# Side-chain variants of a minibinder against methylmalonyl-CoA epimerase

The target was a methylmalonyl-CoA epimerase from the FCB group of bacteria: MIKIEHIGIAVHDLKISKSIFEKLFGTAAYKEEEVVSEGVKTSFFINGPHKIELLQATNANSSIAKFLNKKGEGVHHIAFDVEDIEQEIARLKQEGFIFINETPKKGADNKLVVFLHPKSSNGILIELCQQIK

The starting design was a 90-residue minibinder: SRRDRVLRKYEDLLGTIEQVLADAEAGVTDFDEEALNKLVNKLARLVQEAEKIMAEEGETEESKKLLAELEEDFGKIFDILMDNIIENWQ

In silico complex, binder last:
């Protein structure tokens, strides 16, 4: 089953953007995490079943920094929660979707993640994620 | 041993990894995306195998070092692939 797990939003400055989203949701971020291998620091917001991840680059060479330079602040990716990530990878490959990584990797928030190439999904970076049990 | 098999597979990739890293440092921005994708997936599988060995057989200094090296190279190669995609986005 696929449902939206979170939306990732690229931002220049977490301090500023956290304040904006705290006002929007009426609650503080519930978690912060740095994924060193990706060069990103993430602030996590939840509102009901919906999660927002604010993404700041931790160095100029990170992919988030390059995204910000090319496209500016805004929605970086949409993540879908899946029950069986290996089964969904196989199904979507058969449907003709192109994967950035076909082998799941560890991502933020204790998830296994794969990314679909935006050229096969209307220019939208799509993540599939599964909770590590 | 299972660790020795993982190490041999990693060693077979080192030449390719070193070339990709050198090209990125030289400012190459038009990588063969399919080749990068394959390398990323091979490294990710080796990380998974190393993690599984440690979970099932226990941690050693050798297994911790192997996992750390694999994770570092995987992260670097994944970032290069993502950068290449961003440069050609749209």
């Amino acid at each position: 089953m696929i449902k939206i797990e979170h939306i990732g939003i690229a931002v220049h400055d977490l301090k500023i953007s956290k304040s904006i989203f705290e006002k929007l949701f009426g609650t503080a971020a519930y978690k912060e995490e740095e994924v060193v291998s990706e060069g990103v620091k993430t602030s996590f917001f939840i509102n009901g079943p919906h999660k927002i991840e604010l993404l700041q680059a931790t160095n100029a060479n990170s992919s988030i920094a390059k995204f910000l330079n090319k496209k500016g602040e805004g929605v970086h990716h949409i993540a879908f929660d899946v029950e069986d990530i290996e089964q969904e990878i196989a199904r979507l490959k058969q449907e003709g979707f192109i994967f950035i990584n076909e082998t799941p990797k560890k991502g933020a928030d204790n998830k296994l993640v794969v990314f679909l190439h935006p050229k096969s999904s209307n220019g939208i970076l799509i993540e599939l994620c599964q909770q590590i049990k | 041993s299972r660790r020795d098999r993982v190490l041999r597979k990693y060693e077979d990739l080192l030449g390719t990894i070193e070339q990709v890293l050198a090209d990125a440092e030289a400012g190459v921005t038009d990588f063969d995306e399919e080749a990068l994708n394959k390398l990323v997936n091979k490294l990710a599988r080796l990380v998974q195998e190393a993690e599984k060995i440690m979970a099932e057989e226990g941690e050693t200094e050798e297994s911790k070092k192997l996992l750390a090296e694999l994770e570092e190279d995987f992260g670097k190669i994944f970032d290069i692939l993502m950068d290449n995609i961003i440069e050609n986005w749209q």

The site spanned several parts of the target. On one side, a loop running from F99 to P104 offered backbone groups for hydrogen bonding and led into a strand bearing K105 and K106. On the other lay the helical residues S63, K66, F67, K70 and K71. Target I100, F115, H117, P118 and L125 supplied a largely nonpolar surface.

The binder laid its second helix along the loop, mostly through polar side chains. Its third helix, with W89 just beyond it, covered the nonpolar surface and the helical residues. Every structure and binding effect described here was predicted by computation, not measured. Each candidate was made from the working design, meaning the best one so far, and compared with it.

## 1. E33->V

E33->V appeared detrimental to predicted binding. In the starting design, E33 on the binder's second helix formed a hydrogen bond with target H117. Valine's side chain cannot make that bond, which may explain the loss, although the candidate could not be placed reliably enough to inspect. E33 was retained.

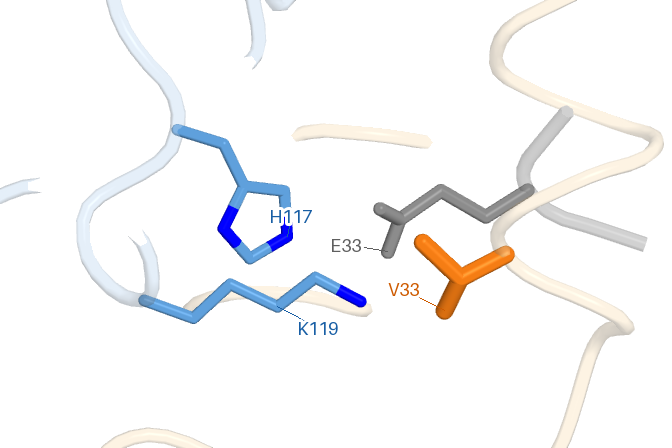
The E33->V mutation, with the old side chain in gray, the new one in orange, and target H117 and K119 in blue. Dashes in these pictures mark polar contacts in a single prediction; only those that persist from model to model count as bonds in the text.

## 2. F78->Y + I85->Y

For the F78->Y + I85->Y variant, the computed strength of binding shrank. Both positions lay on the third helix, where F78 rested against target N101, K105 and F115, and I85 against target I100, H117 and P118. No dependable bound arrangement emerged. Hydroxyl groups may have been hard to bury, or a ring too large at position 85, but the two effects could not be separated. Neither tyrosine was kept.

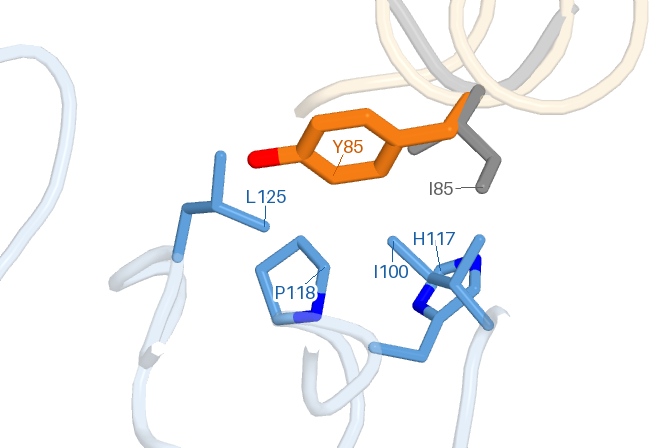
The I85->Y mutation beside target I100, H117, P118 and L125.

## 3. D83->S

The D83->S change seemed to help predicted binding. On the third helix, D83 had formed a salt bridge with target K66. Serine still touched that lysine, and also settled against target S63 and hydrogen-bonded to its backbone. Nearby, binder D79 gained a hydrogen bond to target S63 and binder E87 met target K66, while binder W89 lost its contacts with target G123 and L125.

A small neutral side chain probably fitted this spot better, and an exposed salt bridge is often worth little because water competes for both charges. This candidate became the working design.

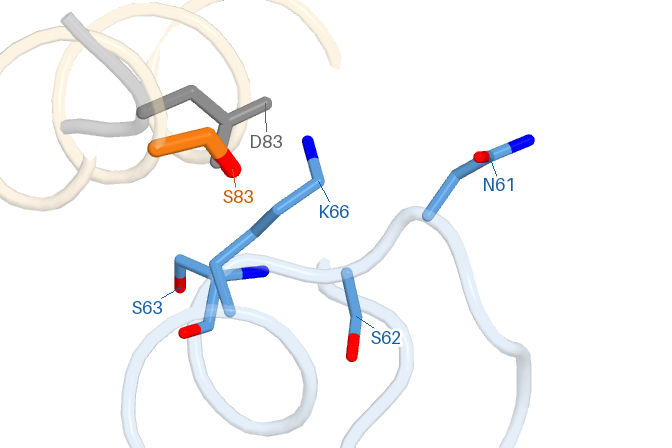
The D83->S mutation with target N61, S62, S63 and K66.

## 4. D79->N

For D79->N, the computed verdict was neutral. D79, on the third helix, had touched target E38, S62 and S63, with hydrogen bonds to the side chain and backbone of S63. Asparagine bonded to the backbone of target N61 and S63 and leaned on S62, while binder E87 slipped off target K66. An amide can donate hydrogen bonds as well as accept them, and the resulting exchange of contacts apparently came out even. The working design kept D79.

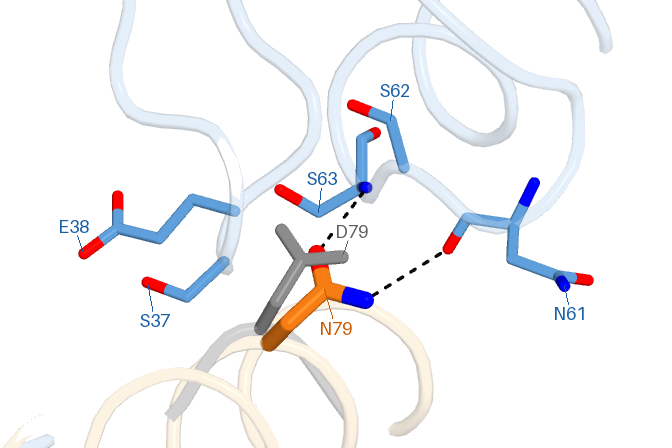
The D79->N mutation among target E38, N61, S62 and S63.

## 5. F78->E

F78->E appeared severely detrimental to modelled binding. In the working design, the phenyl ring lay against target I100, N101, K105 and F115, whereas the glutamate candidate had no trustworthy placement. It probably paid twice, losing a broad nonpolar surface and putting a charge where it would have to shed water. The mutation was dropped.

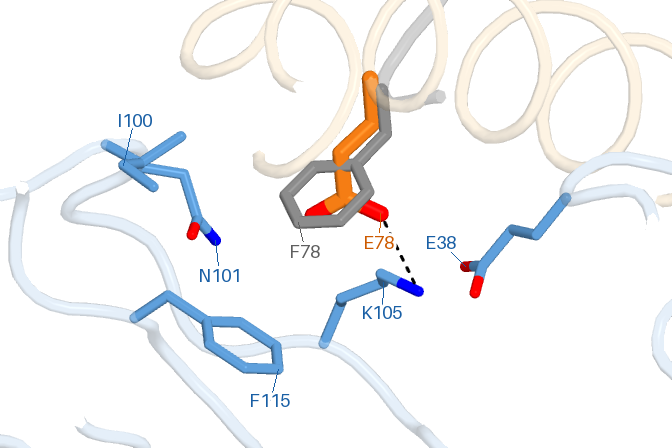
The F78->E mutation with target E38, I100, N101, K105 and F115.

## 6. N41->R + R45->Q

With N41->R + R45->Q, the predicted strength of binding fell sharply. N41 had tied the second helix to the target loop, bonding to the backbone of E102 and T103 and to the T103 side chain. Binder R45 only grazed target T103.

The new complex was too uncertain to interpret. Losing N41 seemed the likelier cause, since a long arginine would struggle to reproduce the geometry of a short amide, but neither mutation was tested alone. Both were discarded.

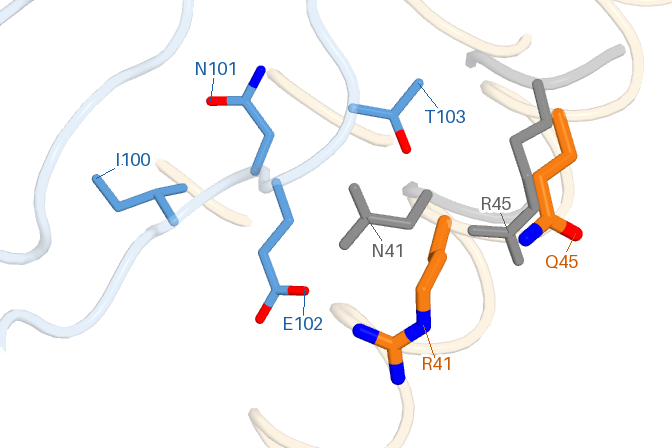
The N41->R + R45->Q mutations alongside target I100, N101, E102 and T103.

## 7. I85->V

The I85->V change seemed to improve computed binding. Valine touched the same target residues as isoleucine had, namely I100, H117 and P118, so the contacts did not explain the gain. Removing one carbon while keeping a branched, nonpolar side chain may have eased the fit of the third helix. V85 joined S83 in the working design.

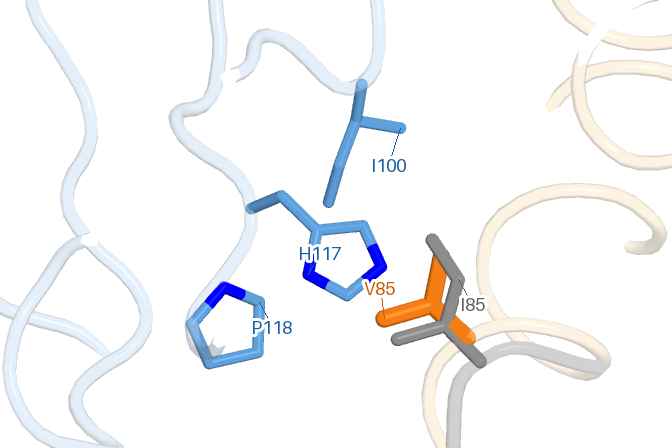
The I85->V mutation against target I100, H117 and P118.

## 8. N88->E

The predicted verdict on N88->E was no real change. At the end of the third helix, asparagine and glutamate alike only brushed target K70, so the added negative charge found no firm partner. Binder W89 regained its hydrogen bond to the backbone of target G123, while binder S83 lost its bond to target S63 and binder E87 its contact with target K66. The mutation was not carried forward.

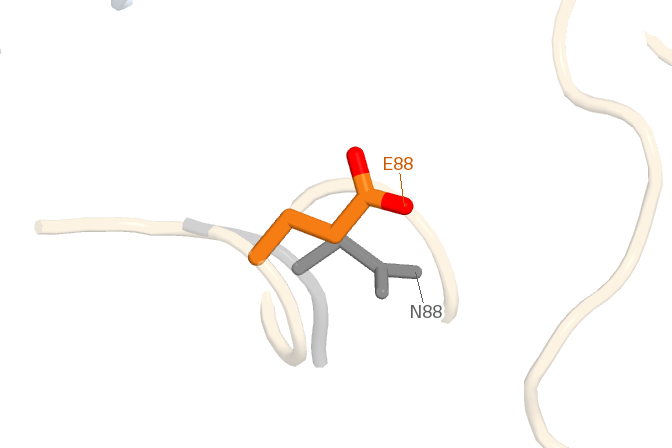
The N88->E mutation, with no target residue near enough to be drawn.

## 9. I86->R

I86->R appeared highly damaging to predicted binding. From the third helix, I86 had nestled against target S63, K66 and F67. No reliable complex was obtained with arginine. Presumably a long, positively charged side chain was a poor substitute for compact hydrocarbon beside a phenyl ring and a lysine. I86 stayed.

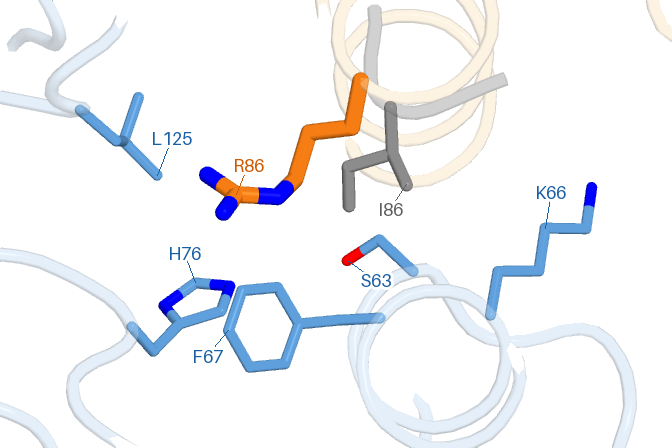
The I86->R mutation with target S63, K66, F67, H76 and L125.

## 10. K76->E

For the K76->E variant, the modelled strength of binding held roughly steady. Binder K76, on the third helix, had rested against target S37, and glutamate made only glancing contact there. That a charge reversal mattered so little suggested a peripheral position, largely exposed to solvent. The working design was unchanged.

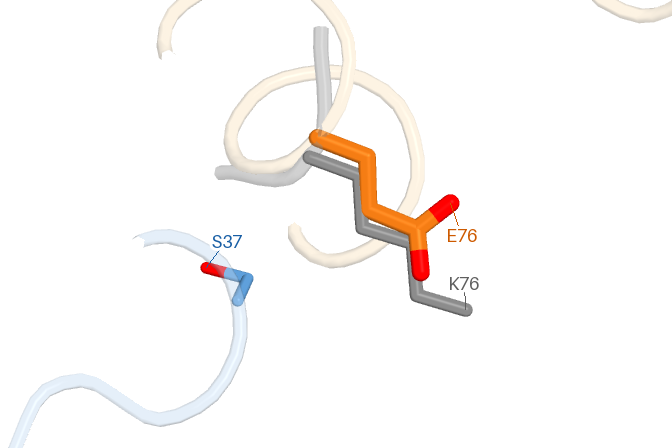
The K76->E mutation near target S37.

## 11. F78->W + D79->N

The F78->W + D79->N change seemed to help predicted binding. Tryptophan kept the phenylalanine's contacts with target N101, K105 and F115 and also reached E38 and I100. Binder N79 preserved the hydrogen bonding to target S63 and bonded to the backbone of target E38. Elsewhere, binder I86 met target K70 and binder W89 bonded to target G123, though binder K76, M82 and S83 gave up some contact.

Since D79->N alone had been neutral in an earlier background, the larger ring was the more plausible source of the gain, although the neighbors may have acted together. Both entered the working design.

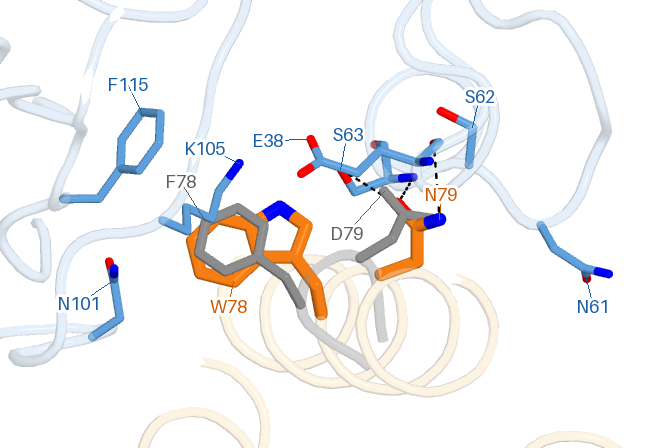
The F78->W + D79->N mutations with target E38, S62, S63, N101, K105 and F115.

## 12. Q48->Y

For Q48->Y, the computed verdict was a loss. Q48, on the second helix, had hydrogen-bonded to the backbone of target P104, whereas tyrosine found no lasting contact. Binder N37 and N41 also lost hydrogen bonds to target E102, suggesting that the ring disturbed how the helix lay along the loop. Q48 was retained.

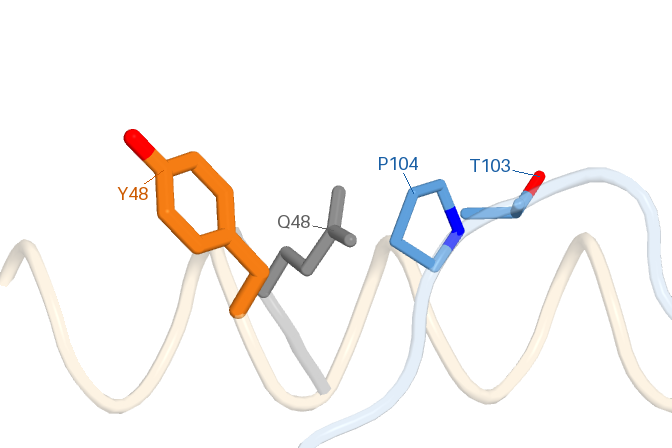
The Q48->Y mutation beside target T103 and P104.

## 13. A44->L

A44->L appeared strongly detrimental to modelled binding. The alanine methyl group on the second helix had sat against target T103. Leucine touched target K105 as well, but binder N41 lost its packing against T103, and both N37 and N41 lost hydrogen bonds to target E102. The larger side chain probably acted as a wedge, gaining contact for itself at its neighbors' expense. The working design kept alanine.

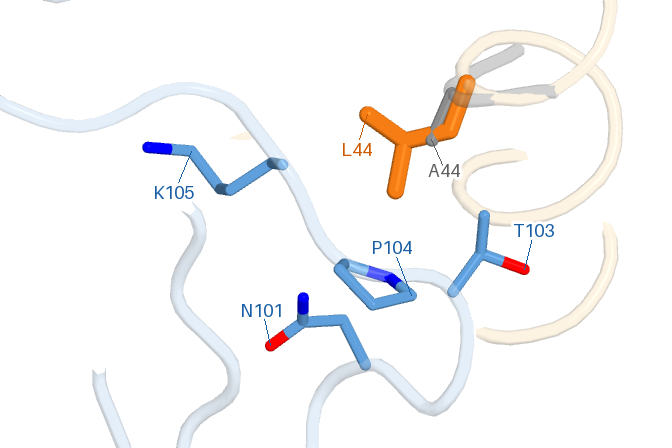
The A44->L mutation with target N101, T103, P104 and K105.

## 14. S83->D + I86->W

For the S83->D + I86->W variant, predicted binding weakened greatly. Aspartate restored the salt bridge to target K66, which serine had simply touched. Tryptophan remained against target F67 but exchanged the isoleucine's other partners, S63, K66 and K70, for K71 and L125. Binder W89 left target F67 and met target K119, and binder N37 and N41 again lost hydrogen bonds to target E102.

The new ring may have crowded W89 out of place. However, aspartate had already compared poorly with serine at position 83, so both mutations could have contributed. Neither was kept.

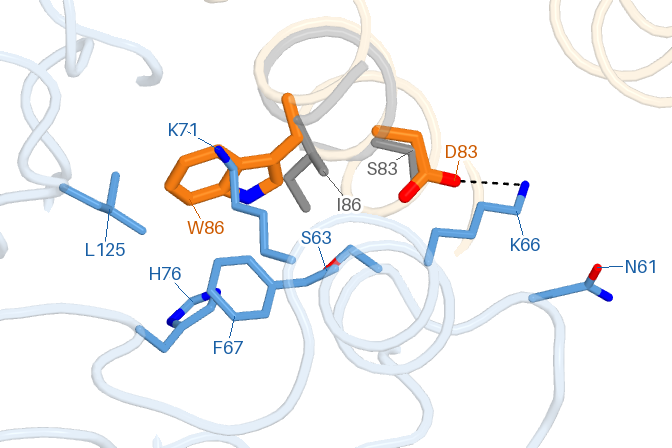
The S83->D + I86->W mutations among target S63, K66, F67, K71 and L125.

## 15. N37->S + F74->V

The N37->S + F74->V change seemed to benefit computed binding. On the second helix, the binder's new S37 kept the hydrogen bond to the backbone of target I100 but gave up the one to E102. On the third, V74 touched target K105 as phenylalanine had. Binder E71 gained a salt bridge with target K106, and binder W78 a hydrogen bond to target N101 while leaving I100. Binder N41 and Q48 lost hydrogen bonds to target E102 and P104, respectively.

The smaller side chains may have let the helices settle differently, though neither could be credited alone. Both were carried forward.

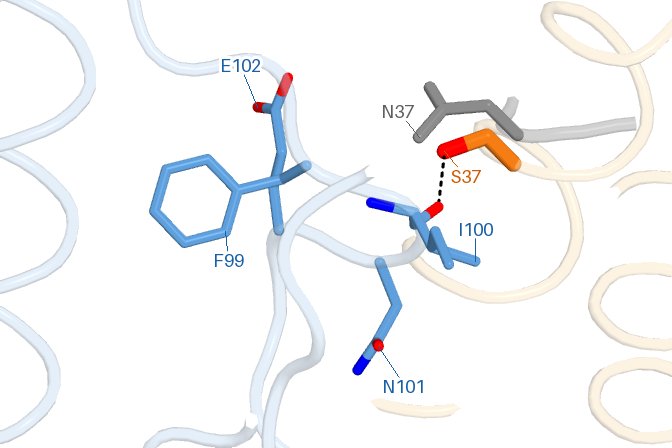
The N37->S mutation alongside target F99, I100, N101 and E102.

## 16. N79->Y

The predicted verdict on N79->Y was a heavy loss. Asparagine had bonded to the backbone of target N61 and to both the backbone and side chain of target S63. Tyrosine bonded to the backbone of target E38, N61 and S62, but no longer to S63. Binder S83 also left that serine, and it and binder E87 now touched target K66. Aspartate and asparagine had both engaged S63, so the bulky ring probably cost the helix its close approach there. N79 stayed.

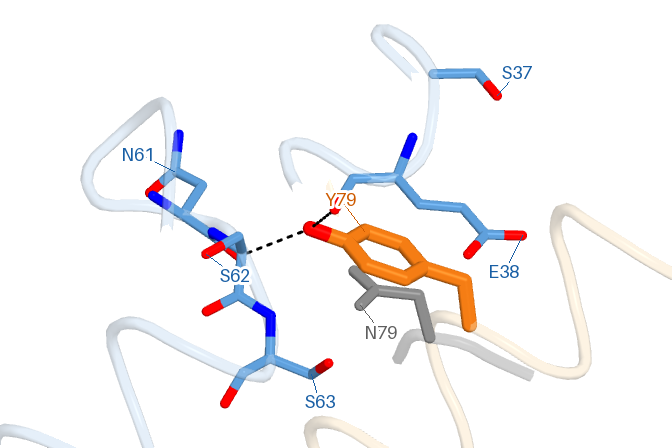
The N79->Y mutation with target S37, E38, N61, S62 and S63.

## 17. Q48->G + L81->F

Q48->G + L81->F appeared very harmful to predicted binding. By now Q48 only skimmed target E86, T103 and P104, and glycine made no persistent contact. On the third helix, F81 lay against target I100 as leucine had. Binder S37 lost its bond to the I100 backbone, binder N41 its packing against target E102, and binder W89 its backbone hydrogen bond to target K70.

Glycine may have destabilized the second helix, or the phenyl ring may have pushed the binder outward. The candidate could not distinguish these possibilities and was set aside.

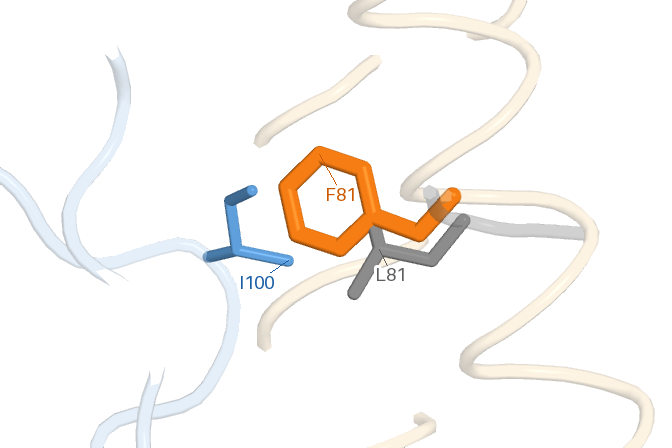
The L81->F mutation against target I100.

## The resulting design and what the predictions favored

The best design overall was candidate 15, carrying N37->S + F74->V + F78->W + D79->N + D83->S + I85->V. Its predicted binding was far better than that of the start, and its interface was modelled with confidence.

Its sequence was: SRRDRVLRKYEDLLGTIEQVLADAEAGVTDFDEEALSKLVNKLARLVQEAEKIMAEEGETEESKKLLAELEEDVGKIWNILMSNVIENWQ

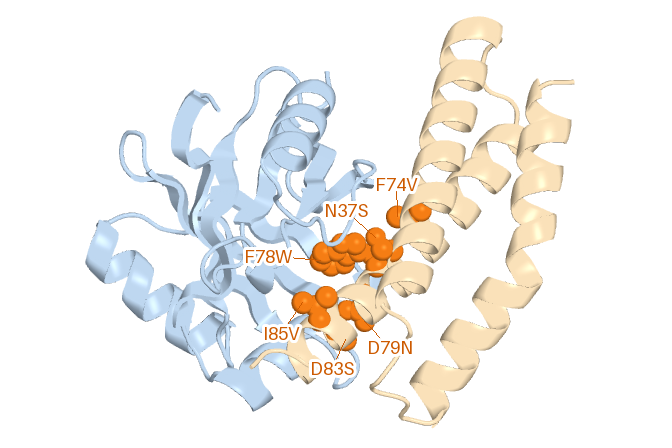
The whole final complex, with the target in pale blue, the binder in pale orange, and the side chains that differ from the start as orange spheres.

Along the target's F99 to P104 loop, the predictions favored a close-lying helix with short side chains. Binder S37 and N41 hydrogen-bonded to the loop backbone, and the small A44 left room for target T103. Glutamates flanked this stretch, with binder E33 bonding to target H117, and binder E51 and E71 pairing with target K106.

On the third helix, they favored nonpolar side chains sized to each position: a large aromatic at 78, valine at 85 and isoleucine at 86. Binder V74, L81, M82 and W89 completed the packing, although the last two were never varied. Around target S63, the preference was for compact polar residues, with asparagine or aspartate at binder position 79 and serine at 83. Positions 76 and 88 tolerated glutamate without benefit.

The predictions disfavored the charges tried at binder positions 78 and 86, valine at 33, and extra bulk at 44, 48 and 79. Paired mutations also counselled caution about enlarging 41, 81, 85 or 86. In general, a new contact or salt bridge was a poor trade when it appeared to draw the binder away from the target's loop or from its S63.